Q: The target is allophanate hydrolase from Candidatus Rhodobacter lobularis, or possibly one domain of it: MRQDACAPDYTFHALTVGQVPRPGMLRTTQGAGGAITVELWDMPVTGFGGFMKTIPAPLGIGTITLADGTAVQGFVCEAIACEGAKDITHIADWRKYLAETT

The starting design is a 78-residue minibinder: SMEERVERTFERIDKALRLRLAIAGDDEARRRIRRAIAETIRRLMRDGSPEERREVRRIVVRRYKYFSGEFSEEDLED

Structure prediction before any mutation:
Amino acid sequence: MRQDACAPDYTFHALTVGQVPRPGMLRTTQGAGGAITVELWDMPVTGFGGFMKTIPAPLGIGTITLADGTAVQGFVCEAIACEGAKDITHIADWRKYLAETT
Amino acid sequence: SMEERVERTFERIDKALRLRLAIAGDDEARRRIRRAIAETIRRLMRDGSPEERREVRRIVVRRYKYFSGEFSEEDLED
């Protein structure tokens, strides 16, 4: 995989999905969010349907604008999941957040 | 030749991996993506001889370390 960042257009929350902490990225007002650290993976087109079936609410796949302006698909979350979840936009990095909470 | 079959198999694998996906780096997303990649590669290698499959696995592990995270040759065995 390759590390990159999205455009500064996303909020970032620590969600609980089932009993597992998972990151929630959600697009907000352009320029008003964080440039969240992401990993870019090349994955199989033919397996994407099966992959999609395993994604639980409140997670989904949407379009993510990278820092260089290009668009890719990626994990996003439903807005309602952000209600009551810890806002970690200022950390902007899931692995960093996990390291701070252990 | 075996070399030509190995190259053709690798090209099919490379073409199959055309969707770029952004994740925030959580372990569950990484695990599910790695599984999807490995399953596709195994399927595309299924009809090769043991020697051909070994050579394809070696090439794949070298090539996709940079893009899809880390695989071992063991991750790609049936």
């Amino acid at each position: 995989m390759r590390q990159d960042a999205c455009a500064p257009d996303y909020t970032f929350h620590a969600l609980t999905v089932g009993q597992v902490p998972r990151p929630g990225m959600l697009r907000t007002t352009q320029g008003a969010g964080g440039a969240i650290t992401v990993e870019l993976w090349d994955m199989p087109v033919t397996g994407f349907g099966g992959f999609m079936k395993t994604i639980p609410a409140p997670l989904g796949i949407g379009t993510i604008t990278l820092a260089d302006g290009t668009a890719v698909q990626g994990f996003v979350c439903e807005a309602i999941a952000c209600e009551g979840a810890k806002d970690i936009t200022h950390i902007a990095d899931w692995r960093k957040y996990l390291a701070e909470t252990t | 030749s075996m070399e030509e079959r190995v190259e053709r198999t690798f090209e099919r694998i490379d073409k199959a991996l055309r969707l770029r996906l952004a994740i925030a780096g959580d372990d569950e997303a990484r695990r599910r993506i790695r599984r999807a990649i490995a399953e596709t590669i195994r399927r595309l290698m299924r009809d090769g001889s043991p020697e051909e499959r070994r050579e394809v696995r070696r090439i794949v592990v070298r090539r996709y370390k940079y893009f899809s995270g880390e695989f071992s040759e063991e991750d790609l065995e049936d």

Where do they meet?

A: Binder residues 18–23 form a strand that hydrogen-bonds to the target's backbone along Glu39–Met43 and Gln73–Phe75. The following helix covers target Trp41, Met43 and Phe51, and acidic binder residues near the connecting loop pair with target Arg22 and Arg95. All structures and binding effects here come from computation, not measurement.

Q: What does A22R+I23G+T40Y do?

A: It brings a large predicted loss. Binder Arg22 reaches more target side chains, but Gly23 gives up contact with target Trp41 and Phe75. Glycine may also loosen the strand, though no swap is isolated. The starting design remains the incumbent, the best so far.

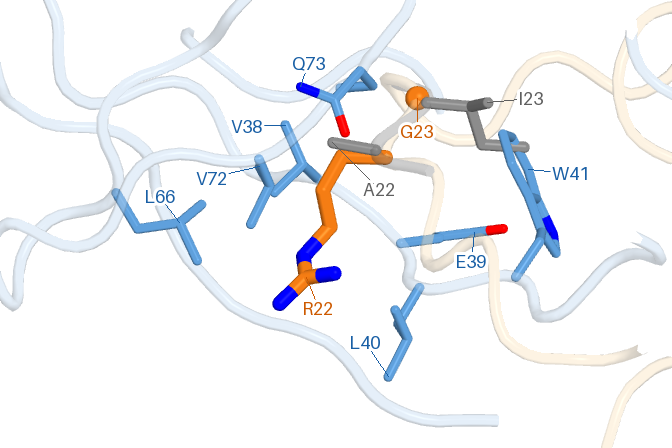
A22R and I23G near target Val38, Leu40 and Trp41, with old side chains gray, new ones orange and target residues blue. Here and below, any dashes link polar atoms that lie close in one sampled model; a bond that most other predictions lack is treated as absent in the text.

Q: And L21E+D27E+S68Q?

A: Predicted binding is greatly reduced. Binder Leu21 lies against target Met43 and Phe51; glutamate loses Phe51 and puts a charge in greasy surroundings. Binder position 27 also loses its salt bridge to target Arg95. Either could be costly.

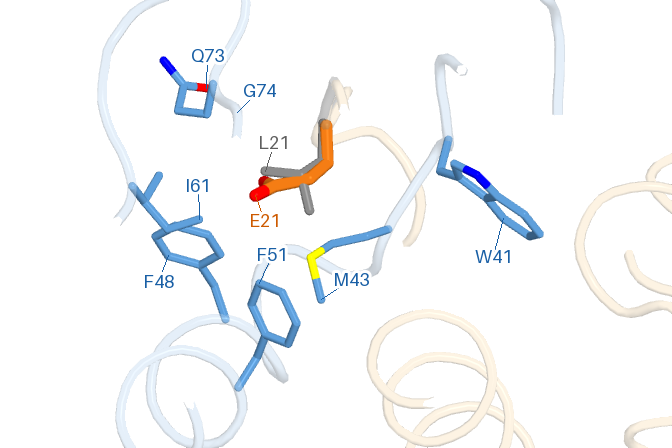
L21E among target Trp41, Met43 and Phe51.

Q: What about L21V+T40G?

A: Predicted binding is essentially unchanged, so the incumbent stays. Binder Val21 keeps target Met43 and Phe51, suggesting that a smaller hydrophobic residue can serve. Binder Gly40 trades contact with target Pro44 for a backbone hydrogen bond to Thr46.

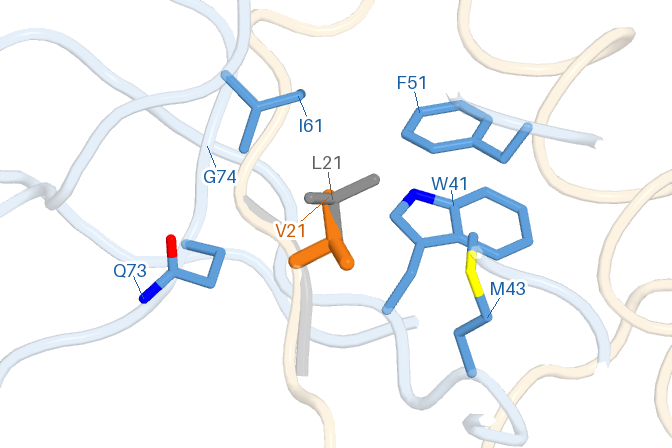
L21V beside target Met43 and Phe51.

Q: How does L17P fare?

A: It is a predicted gain and becomes the incumbent. In the loop before the binder's strand, Leu17 touches target Met43 and Pro44. Proline instead rests against target Val45 and takes over the backbone hydrogen bond from binder Ala16. Its rigid ring may steady the strand's entrance.

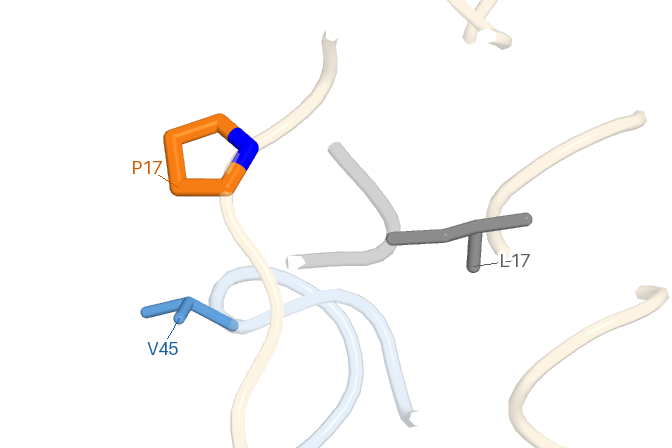
L17P near target Val45, with the old binder laid onto the new pose.

Q: What happens with I23A+R32Q?

A: The pair is predicted to bind better, and both swaps carry forward. Binder Ala23 lets go of target Trp41 but keeps Phe75 and its backbone bond. On the binder's helix, Gln32 stays against target Phe51 and hydrogen-bonds to target Arg22 and the Thr54 backbone. A neutral amide plausibly suits that positive neighbor better than arginine does, but the credit cannot be divided.

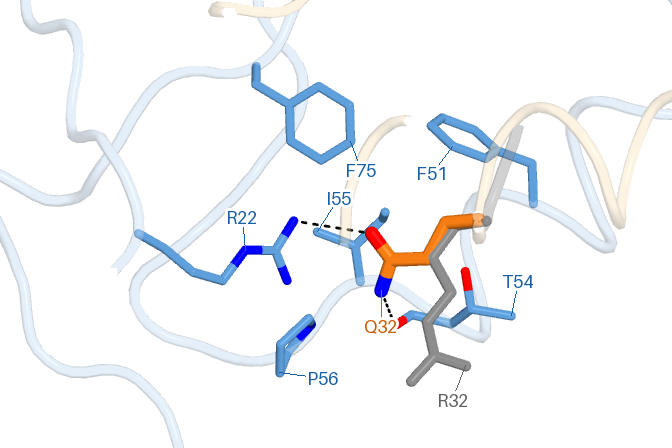
R32Q near target Arg22, Phe51 and Thr54.

Q: And R18Y+L21I+Y66R?

A: Predicted binding is improved, making this the incumbent. Binder Tyr18 covers target Asp42, Met43 and Pro44, as arginine does. Binder Ile21 shifts contact from target Ile61 and Gln73 to Met43 and Phe48, keeping Phe51. Binder Arg66 forms a salt bridge with target Asp42 as binder Arg20 loses its own. Any of these swaps may contribute.

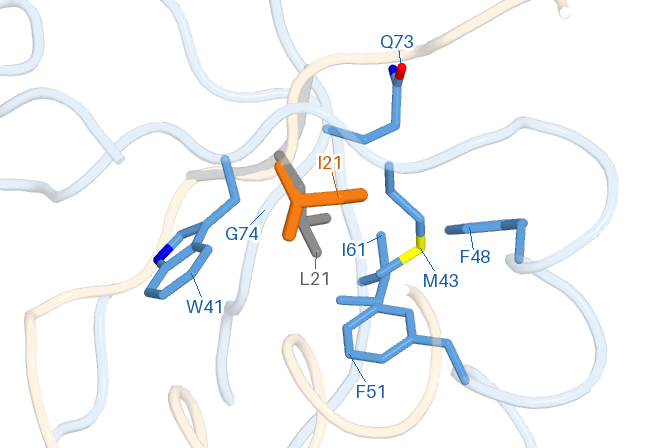
L21I among target Met43, Phe48 and Phe51.

Q: What comes of A24P+A36G+R43I?

A: This is a much poorer predicted binder. Binder Pro24 adds target Phe75 and binder Ile43 reaches target Thr46, but binder Gly36 only grazes target Met43 and Phe51, where alanine sits snugly. That lost packing is one possible cause.

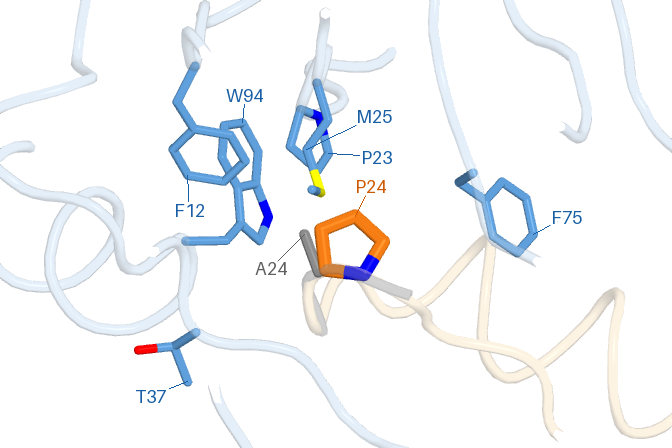
A24P near target Phe12, Pro23 and Phe75.

Q: And A24P alone?

A: Predicted binding holds about level, and the swap is not kept. Proline in this binder loop retains target Phe12 and Pro23 and adds Phe75, without evident benefit. The preceding loss therefore probably involves the other swaps.

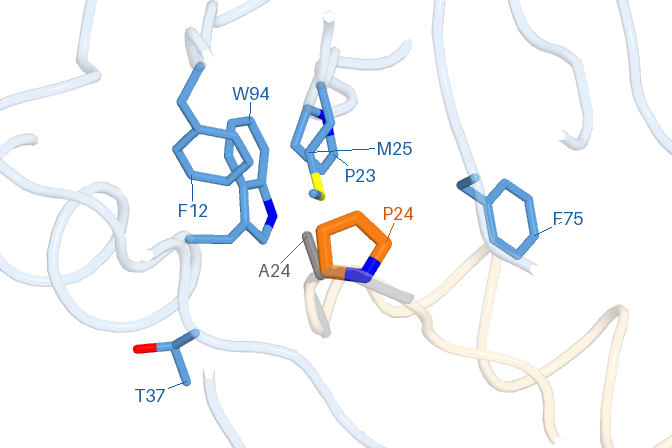
A24P beside target Phe12, Pro23 and Phe75.

Q: What does T40G do by itself?

A: It gives a predicted loss. Binder Thr40 rests against target Pro44 and Gly47, whereas glycine offers only a backbone bond to target Thr46. Lost packing or a floppier helix may matter, though the earlier neutral pairing with L21V suggests that context counts.

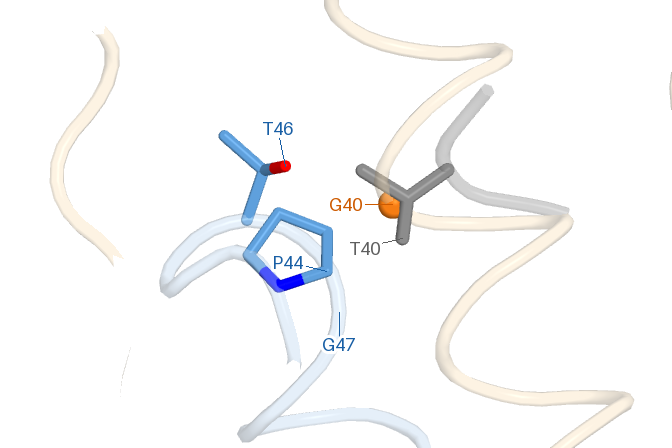
T40G near target Pro44, Thr46 and Gly47.

Q: How about L19V+R43I?

A: The design is predicted to bind worse. On the binder's strand, Val19 keeps target Met43, Phe48 and Gln73 but loses Val45. Binder position 43 has no lasting contact before or after, so valine's shorter reach is the likelier explanation.

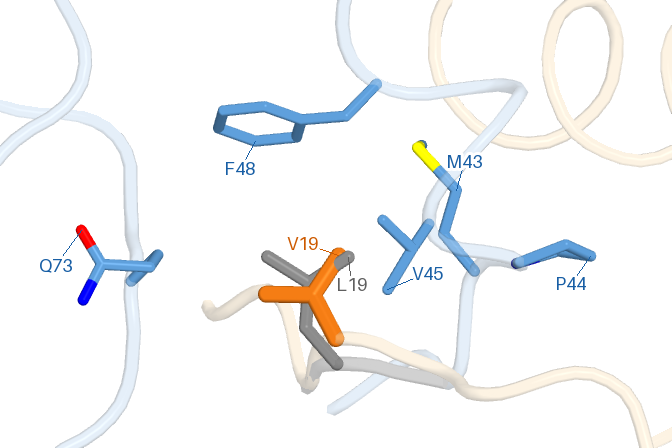
L19V among target Met43, Val45 and Phe48.

Q: And A36G on its own?

A: The predicted loss is large. Removing a single methyl group leaves the binder's helix scarcely touching target Met43 and Phe51 at this spot, and glycine also tends to destabilize helices. This swap could suffice to explain the loss with A24P+A36G+R43I.

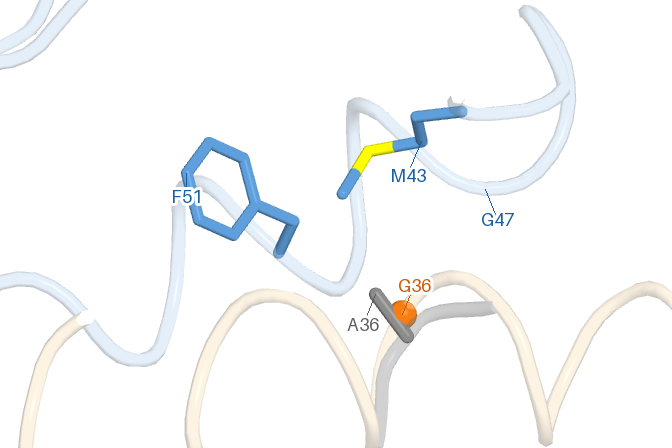
A36G beside target Met43, Gly47 and Phe51.

Q: What about A24P+T40G+R43I?

A: Predicted binding is about the same, so the incumbent stands. Binder Pro24 adds target Phe75, binder Gly40 and Ile43 both engage target Thr46, and binder Arg20 regains its bridge to target Asp42. These may offset the cost of T40G, but the contacts do not settle how.

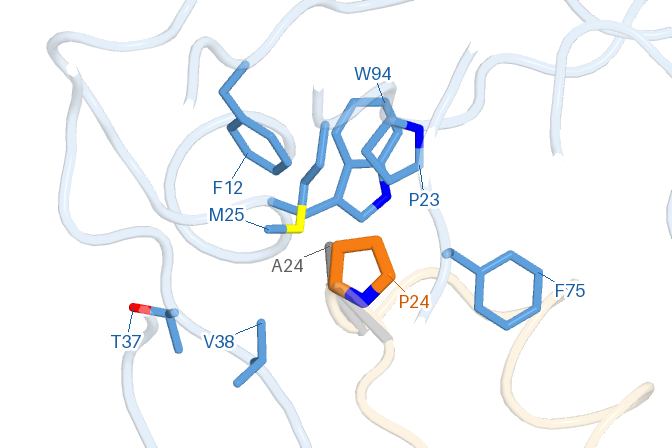
A24P near target Phe12, Val38 and Phe75.

Q: Where does A24P+G69V lead?

A: To a poorer predicted binder. Binder Pro24 again adds target Phe75, and binder Val69 gains target Trp41 where glycine has no stable contact. Added contacts do not explain a loss. Since A24P alone is neutral, the binder's loop may need glycine's flexibility at 69.

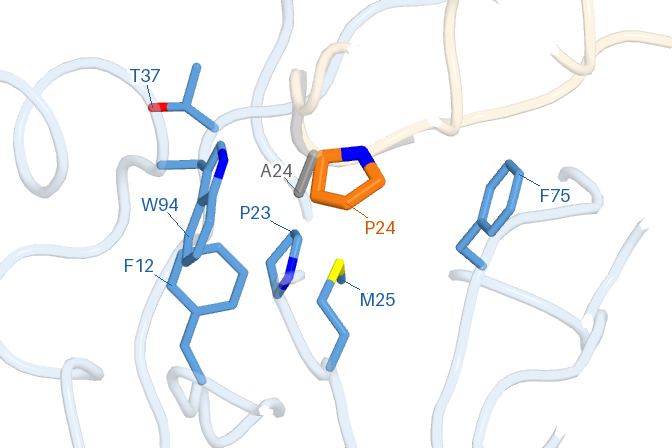
A24P with target Phe12, Pro23 and Phe75.

Q: And P17I+I33D?

A: Predicted binding is sharply reduced, and no reliable bound arrangement emerges. In the incumbent, binder Ile33 nestles among target Trp41, Met43, Phe51 and Phe75, where burying aspartate's charge should be costly. The proline beside target Val45 goes too, so the cause remains uncertain.

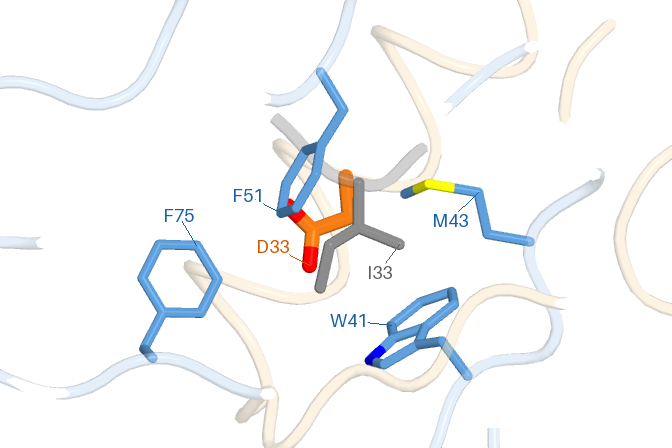
I33D among target Trp41, Met43, Phe51 and Phe75, with the variant laid onto the earlier design's pose.

Q: What does Y18W do?

A: It is predicted to bind worse. Binder Tyr18 spans target Asp42, Met43 and Pro44, while tryptophan retains only Asp42. The larger ring apparently fits this stretch less well.

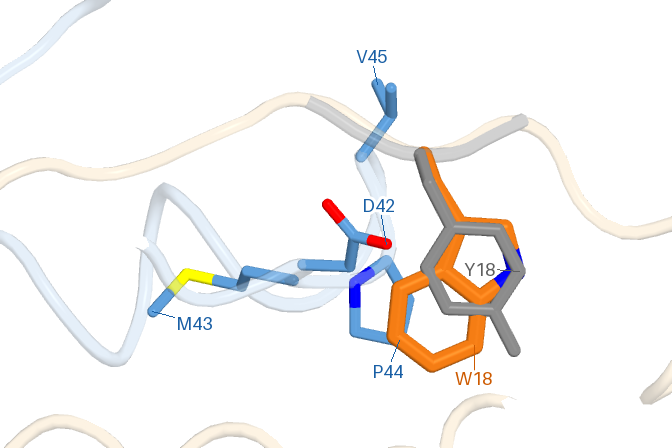
Y18W beside target Asp42, Met43 and Pro44.

Q: How does R20F+E70D fare?

A: It gives a large predicted loss. The binder shifts: Arg20 lies by target Val72, but phenylalanine sits among target Phe48, Phe51 and Phe75 and bonds to the Trp41 backbone, as binder Ile21 does in the incumbent. This suggests that the strand slips out of register. Binder Pro17 also loses target Val45, and binder position 70 loses target Met1 and Trp41.

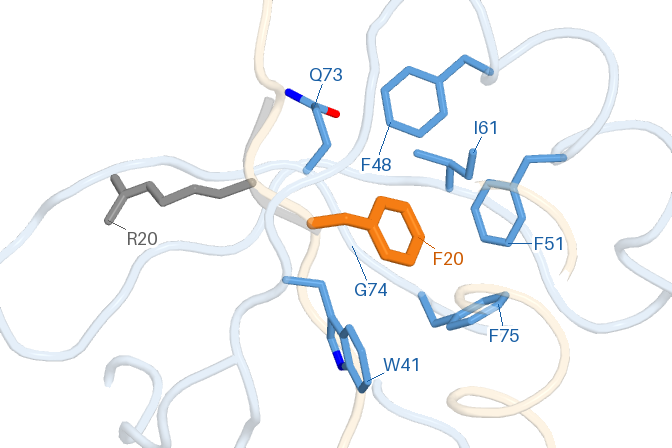
R20F among target Trp41, Phe48, Phe51 and Phe75.

Q: And I37L+E70I?

A: The result is a far poorer predicted binder. On the binder's helix, Leu37 keeps target Met43 but loses Pro44. In the binder's loop, Ile70 gives up glutamate's hydrogen bond to the target's Met1 backbone and its contact with Trp41. Either change may be responsible.

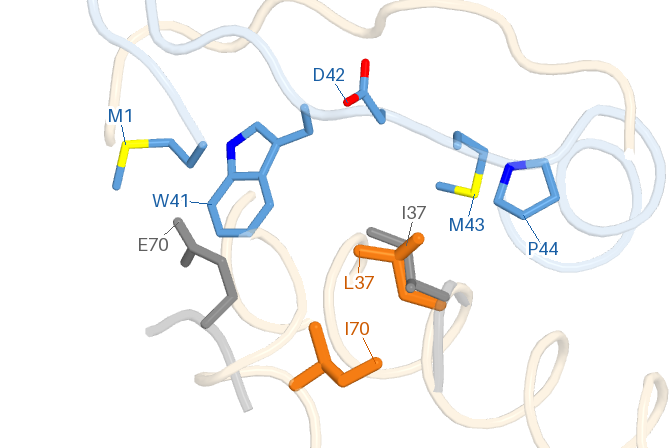
I37L and E70I near target Met1, Trp41, Met43 and Pro44.

Q: What about I21V+E70D?

A: Predicted binding is reduced. Binder Asp70 preserves glutamate's contacts, while binder Val21 no longer reaches target Phe48. That points tentatively to valine. The neutral step with L21V+T40G is compatible, since the leucine replaced there also lacks the Phe48 contact.

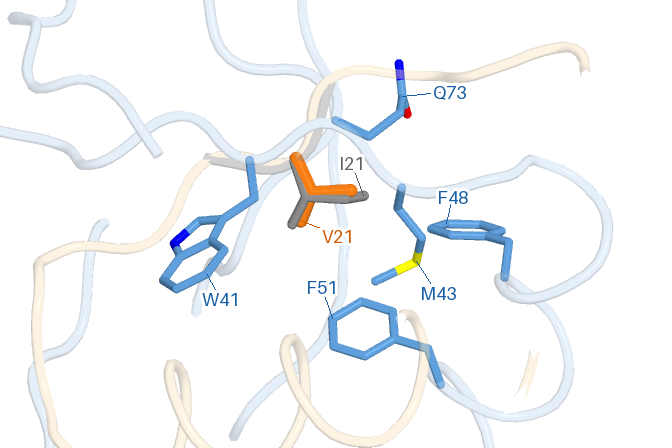
I21V among target Met43, Phe48 and Phe51.

Q: Which design is best overall?

A: The incumbent carrying L17P+R18Y+L21I+I23A+R32Q+Y66R, a large predicted gain over the start, with a confidently modelled interface: SMEERVERTFERIDKAPYLRIAAAGDDEARRQIRRAIAETIRRLMRDGSPEERREVRRIVVRRYKRFSGEFSEEDLED

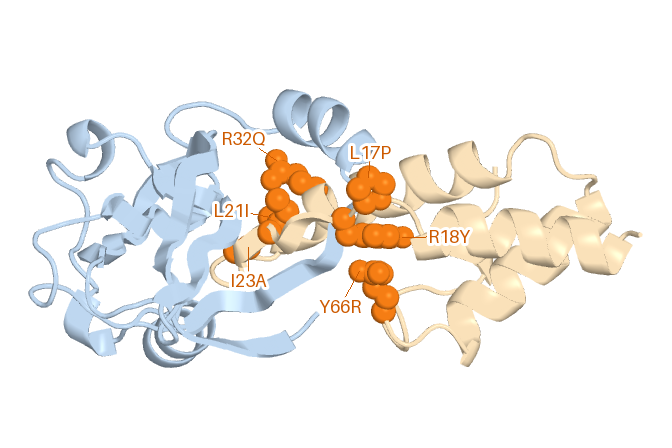
The final complex, with the target pale blue, the binder pale orange and side chains that differ from the start as orange spheres.

Q: What does this target want from a binder?

A: The predictions favor a strand held in register by backbone bonds, with close hydrophobic packing around target Trp41, Met43, Phe48, Phe51 and Phe75. Binder Leu19 and Ile21 supply this from the strand, and Ile33, Ala36 and Ile37 from the helix. Proline suits binder position 17, tyrosine beats tryptophan at 18, and alanine suffices at 23.

Around that core, the favored design is polar: binder Asp26 and Gln32 meet target Arg22, while binder Asp27, Arg30, Arg66 and Glu70 pair with target Arg95, Glu39, Asp42 and the Met1 backbone, respectively.

The clearest thing to avoid is glycine at binder position 36, with a context-dependent cost at 40. Combined swaps also caution against charge at 21 or 33, shorter side chains at 19 or 21, phenylalanine at 20 and valine at 69. Extra contacts alone do not ensure a predicted gain.